Mutating an antibody Fv against NusA

Target, probable transcription termination protein NusA from Thermoplasma acidophilum: MEMNEITVDNETMAHIAIFEKIARIELMECVENEDMILFVVGEHKMAEMFRKNKEVISQLKEKINKHILVAEVSRDLLTFVRNIFFRYGVNEIQISWKNNRTDIVVGVKPEEIGKVIGKEGKNIKLFKDAVSRYFNVNSISVKQ

Starting Fv, each chain numbered sequentially: VH: QVQLQESGPGLVKPSETLSLTCTVSGFYKRGRSIHWVRQAPGKGLEWLGVINDDGDTSYNTPFTSRLTISVDTSKNQFSLKLSSVTAADTAVYYCARSFSTSFSHWGQGTLVTVSS VL: EIVLTQSPDFQSVTPKEKVTITCRASQSIKEFLHWYQQKPDQSPKLLIKHADFLVSGIPSRFSGSGSGTDFTLTINSLEAEDAATYYCQQYYGSRVTFGQGTKLEIK

All structures and binding outcomes here are computed predictions, not experimental measurements.

1. With heavy-chain Y28L in place, predicted binding stays about level. In CDR-H1, the tyrosine rests against target Y134, whereas the leucine only grazes target E29. The pose shifts, trading the salt bridge between heavy-chain R32 and target E29 for new backbone hydrogen bonds, which may compensate. The starting design remains the parent.

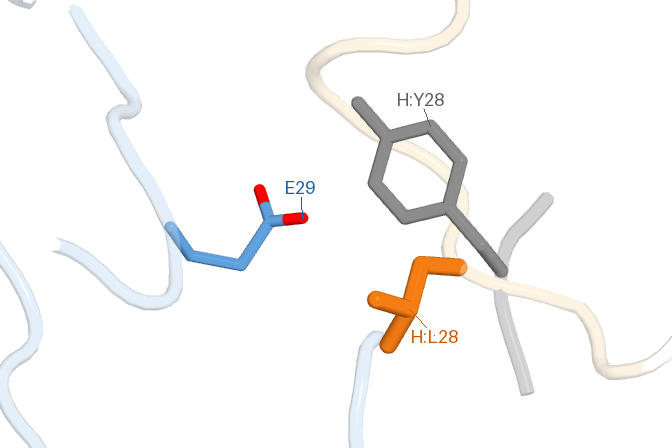
Heavy-chain Y28L near target E29, with the old binder laid onto the new pose, the old side chain gray, the new one orange and target residues blue. Each close-up shows one of several predicted models, with close polar atoms joined by dashes; the text goes by what most predictions agree on, which may be fewer bonds.

2. Heavy-chain F99E is predicted to be roughly neutral for binding. The CDR-H3 phenylalanine lies against target I16, L27, M28 and E29, while glutamate finds no lasting partner on this largely hydrophobic patch. New hydrogen bonds from heavy-chain Y28 and K29 may offset the loss. The parent stays.

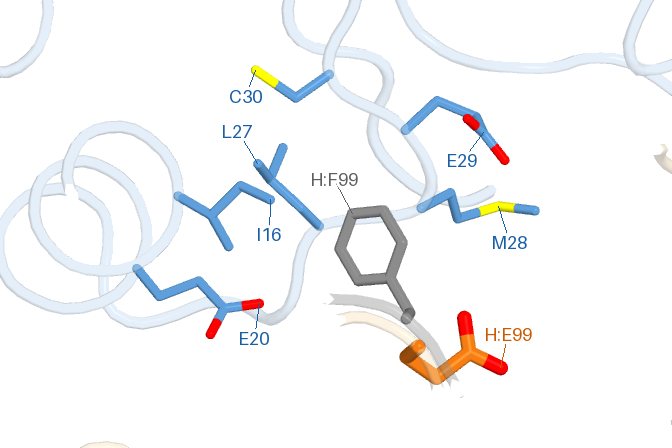
Heavy-chain F99E with target I16, L27, M28 and E29.

3. Per the model, heavy-chain F27E probably does little to affinity. This CDR-H1 position gives up aromatic packing with target Y134 and F135 for faint contact with R133 and Y134. The pose shifts, and the light chain picks up target M3 and E5. The mutation is not kept.

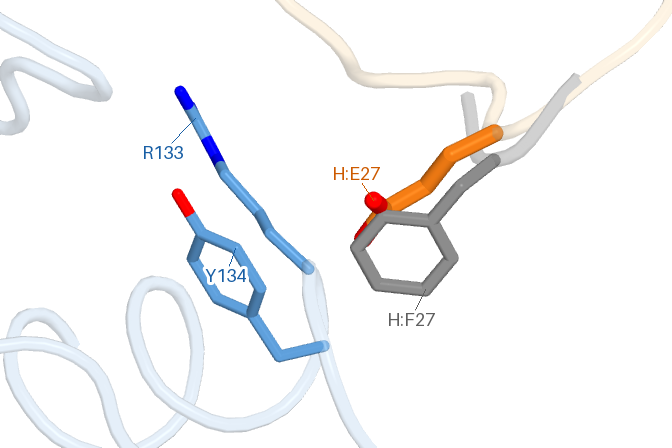
Heavy-chain F27E near target R133 and Y134, with the old binder laid onto the new pose.

4. With light-chain K49H in place, predicted binding falls sharply. This framework lysine forms salt bridges with target E20 and E26; with histidine, the model cannot place the antibody reliably. A shorter, mostly uncharged side chain presumably cannot serve the acidic pair. Lysine stays.

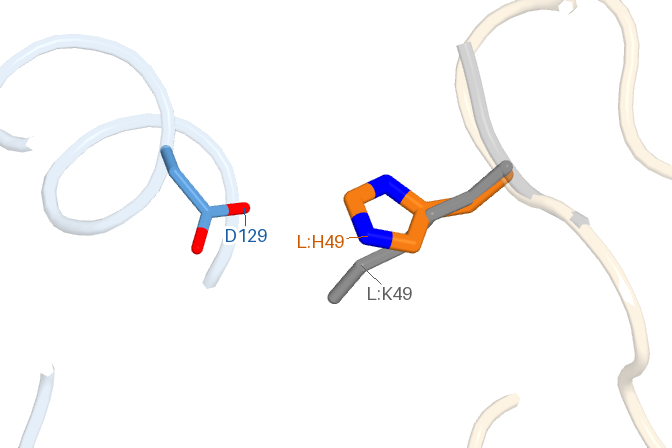
Light-chain K49H and target D129, with the old binder laid onto the new pose.

5. Heavy-chain R30W is expected to be about neutral relative to the parent. In CDR-H1, tryptophan loses arginine's hydrogen bond to the target S132 backbone but lies against S132 and R133. The pose shifts and neighboring residues find new hydrogen bonds, suggesting an adaptable loop. The parent is unchanged.

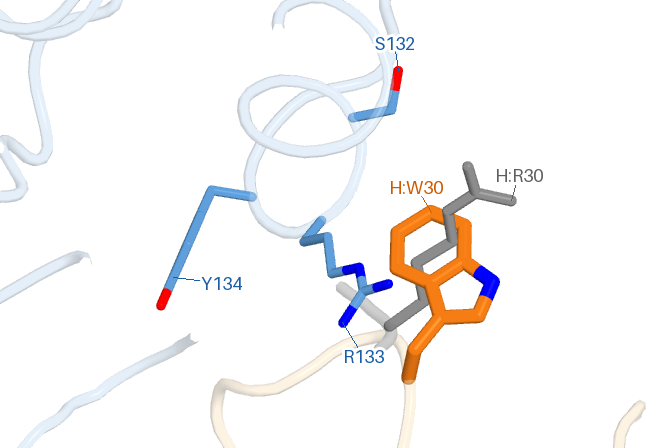
Heavy-chain R30W with target S132, R133 and Y134.

6. Per the model, heavy-chain F99H probably lowers affinity. Histidine hydrogen-bonds to the backbone of target L27 and M28 but loses the packing with I16 and E29. Lost packing alone cannot explain the drop, since glutamate here loses more at no apparent cost. Phenylalanine stays.

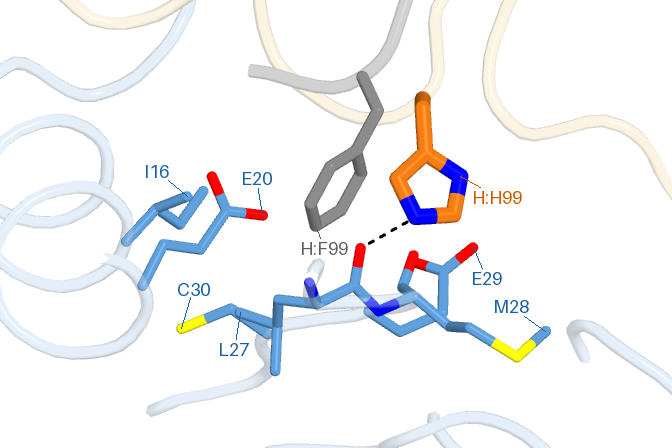
Heavy-chain F99H with target I16, L27, M28 and E29.

7. With heavy-chain S100I in place, computed binding holds roughly steady. The CDR-H3 serine touches target I16, and isoleucine also reaches M13. Light-chain H50 meanwhile loses its hydrogen bonds to target E20 and K21, perhaps cancelling the added packing. The design is set aside.

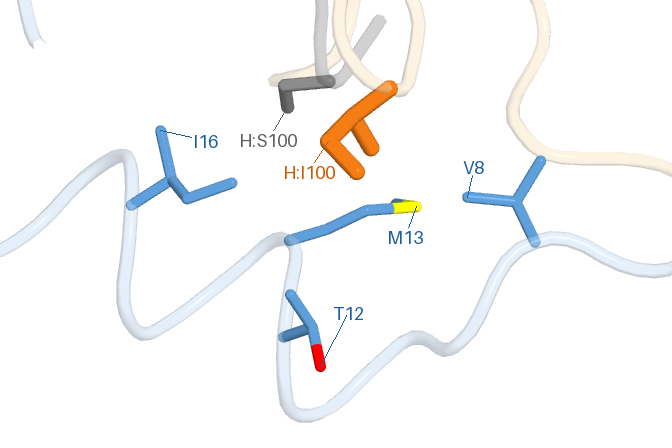
Heavy-chain S100I with target M13 and I16.

8. Heavy-chain D56R is predicted to benefit binding. The CDR-H2 aspartate has no stable contact, whereas arginine hydrogen-bonds to the target E5 backbone and leans on I6. Its length and positive charge plausibly suit the target's acidic N-terminal stretch, although no salt bridge from it appears. This design becomes the parent.

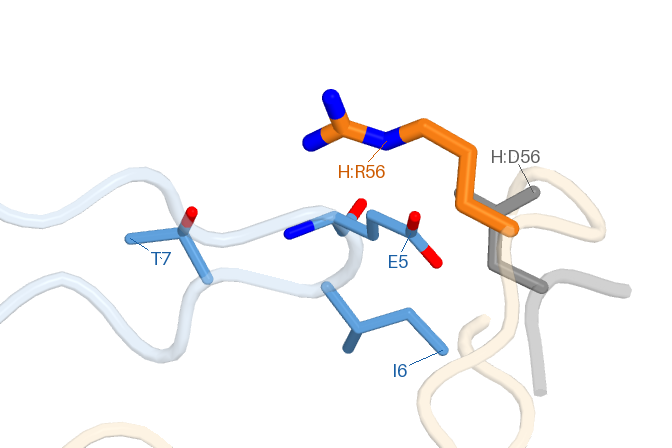
Heavy-chain D56R with target E5, I6 and T7.

9. Per the model, heavy-chain K29I probably leaves affinity much the same. The CDR-H1 lysine shares a backbone hydrogen bond with target R133 and touches Y134 and F135; isoleucine holds none of these. Heavy-chain F27 and R30 gain contacts that may fill in. The parent stays.

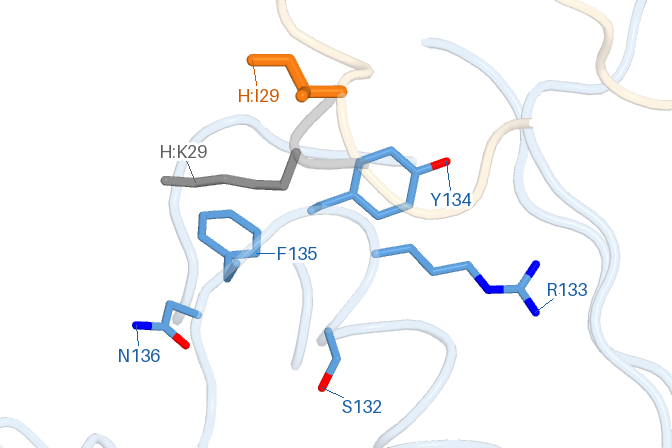
Heavy-chain K29I with target R133, Y134 and F135.

10. With light-chain H50V in place, predicted binding rises. The CDR-L2 histidine touches target A17 and hydrogen-bonds to E20. Valine instead sits against target K21 and hydrogen-bonds to it through its own backbone, while heavy-chain S58 gains a bond to the target I6 backbone. A compact nonpolar group may suit the lysine's aliphatic stem. The mutation joins heavy-chain D56R in the parent.

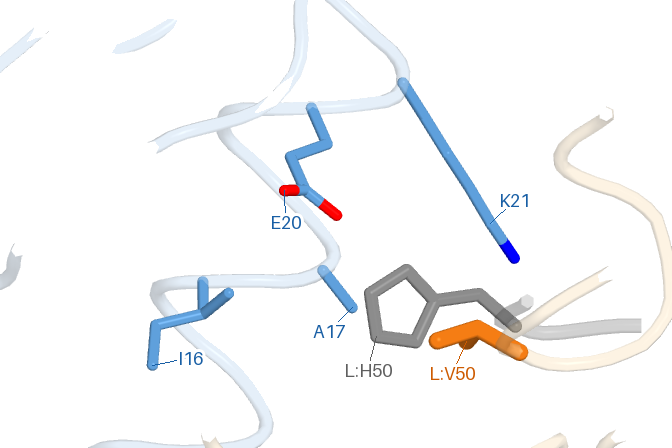
Light-chain H50V with target A17, E20 and K21.

11. Light-chain S94M is modelled as about neutral for binding. In CDR-L3, serine skims target E5, I6 and T7, and methionine likewise only brushes E5 and I6. Light-chain V50 loses its contacts with target K21, so these may not fully explain the previous gain. The mutation is not kept.

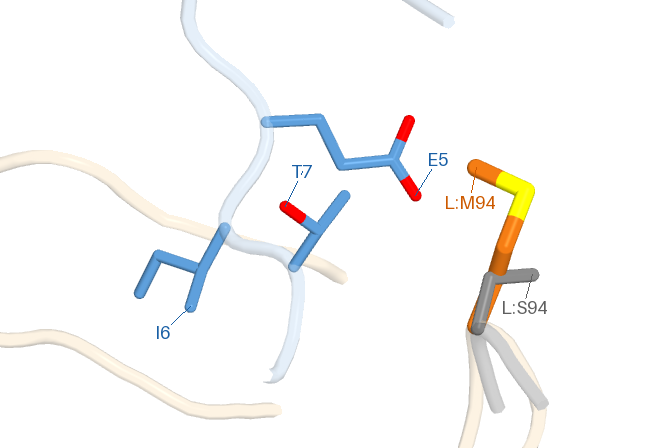
Light-chain S94M with target E5, I6 and T7.

12. Per the model, heavy-chain R30E probably has little effect on affinity. Packing against target S132 and R133 fades to a slight touch, while heavy-chain Y28 gains contacts with target E29 and R133. As with tryptophan here, the loop seems to adjust. The parent is unchanged.

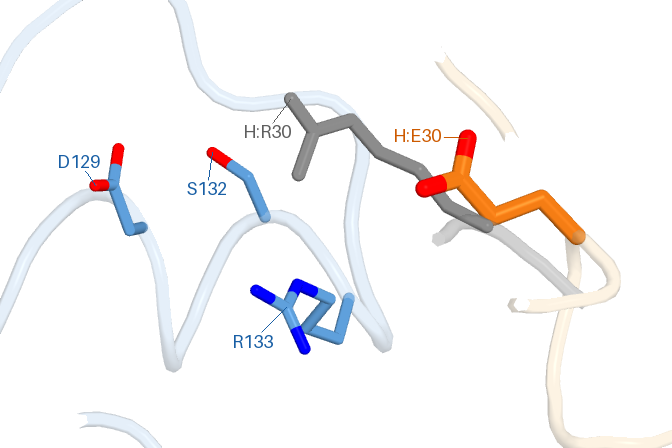
Heavy-chain R30E with target D129, S132 and R133.

13. With heavy-chain N52L in place, predicted binding stays about level. Both side chains rest on target I6 from CDR-H2. Nearby, heavy-chain R56 moves from target I6 to M1, and heavy-chain S58 switches its hydrogen bond to the target N4 backbone. Contacts appear mostly redistributed, and asparagine stays.

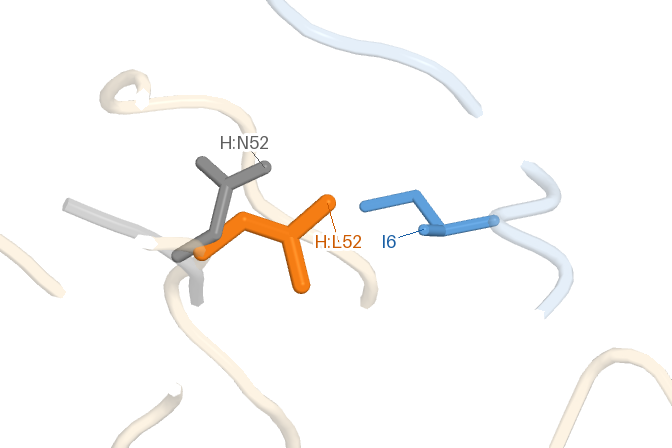
Heavy-chain N52L with target I6.

14. Heavy-chain S100M is predicted to be strongly detrimental to binding. Methionine keeps serine's contact with target I16 and adds T12 and M13. However, heavy-chain R56 and S58 lose contacts with target I6, and light-chain V50 loses its bond to target K21. Since isoleucine is tolerated in an earlier parent, methionine's greater length may be what disturbs the fit. Serine stays.

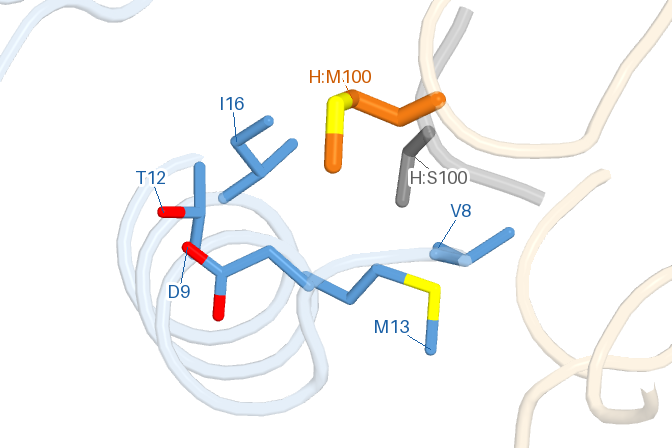
Heavy-chain S100M with target T12, M13 and I16.

15. Per the model, light-chain Y91N probably boosts affinity. In CDR-L3, tyrosine's packing against target V8 gives way to a hydrogen bond with T7. Heavy-chain N52 replaces S58 in bonding to the target I6 backbone, and light-chain R95 loses a salt bridge with target E5. The smaller polar residue may let this target loop settle better. This design becomes the parent.

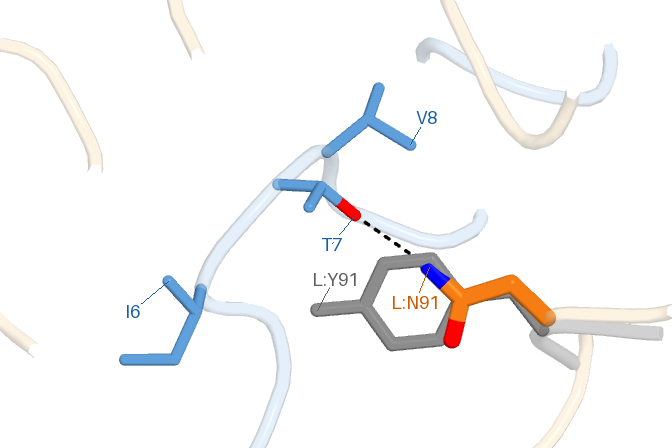
Light-chain Y91N with target I6, T7 and V8.

16. With light-chain F53I in place, predicted binding falls steeply. The CDR-L2 ring spans target E20, R24 and E26, whereas isoleucine meets only K21. The pose shifts, and heavy-chain R32 loses its salt bridge with target E29. The broad aromatic face may help fix the antibody's orientation. Phenylalanine stays.

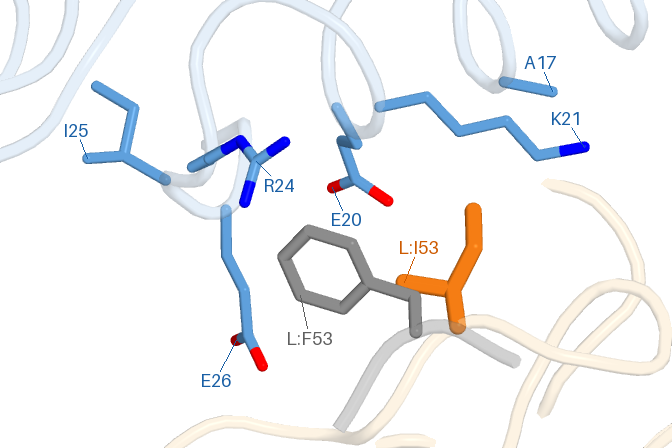
Light-chain F53I near target E20, K21, R24 and E26, with the old binder laid onto the new pose.

The best design is number 15, heavy-chain D56R + light-chain H50V + light-chain Y91N. It is predicted to bind far better than the start, and its interface is modelled with confidence.

Final sequence: VH: QVQLQESGPGLVKPSETLSLTCTVSGFYKRGRSIHWVRQAPGKGLEWLGVINDDGRTSYNTPFTSRLTISVDTSKNQFSLKLSSVTAADTAVYYCARSFSTSFSHWGQGTLVTVSS VL: EIVLTQSPDFQSVTPKEKVTITCRASQSIKEFLHWYQQKPDQSPKLLIKVADFLVSGIPSRFSGSGSGTDFTLTINSLEAEDAATYYCQQNYGSRVTFGQGTKLEIK

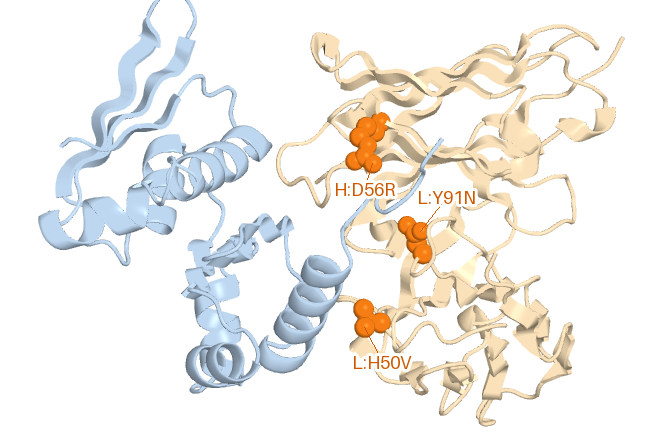
The whole final complex, with the target pale blue, the binder pale orange and side chains that differ from the start as orange spheres.

The predictions favor a binder anchored around target E20 and E26, with lysine at light-chain 49 pairing with both acids and phenylalanine at light-chain 53 lying across them. Beside these, a small nonpolar residue at light-chain 50 meets target K21, which also forms a salt bridge with light-chain D52, a position left untested.

Along the target's N-terminal loop, they favor hydrogen-bonding side chains: asparagine at light-chain 91 for target T7, and arginine over aspartate at heavy-chain 56. That arginine has no steady contact in the final model, so its benefit may be partly electrostatic or indirect. On the hydrophobic surface around target I16, L27 and M28, nothing tried improves on heavy-chain F99 and the small S100.

Heavy-chain positions 27 to 30 change partners readily and tolerate every mutation tried, without clear predicted gain. The changes the predictions disfavor are histidine at light-chain 49 or heavy-chain 99, isoleucine in place of the ring at light-chain 53, and a long methionine at heavy-chain 100.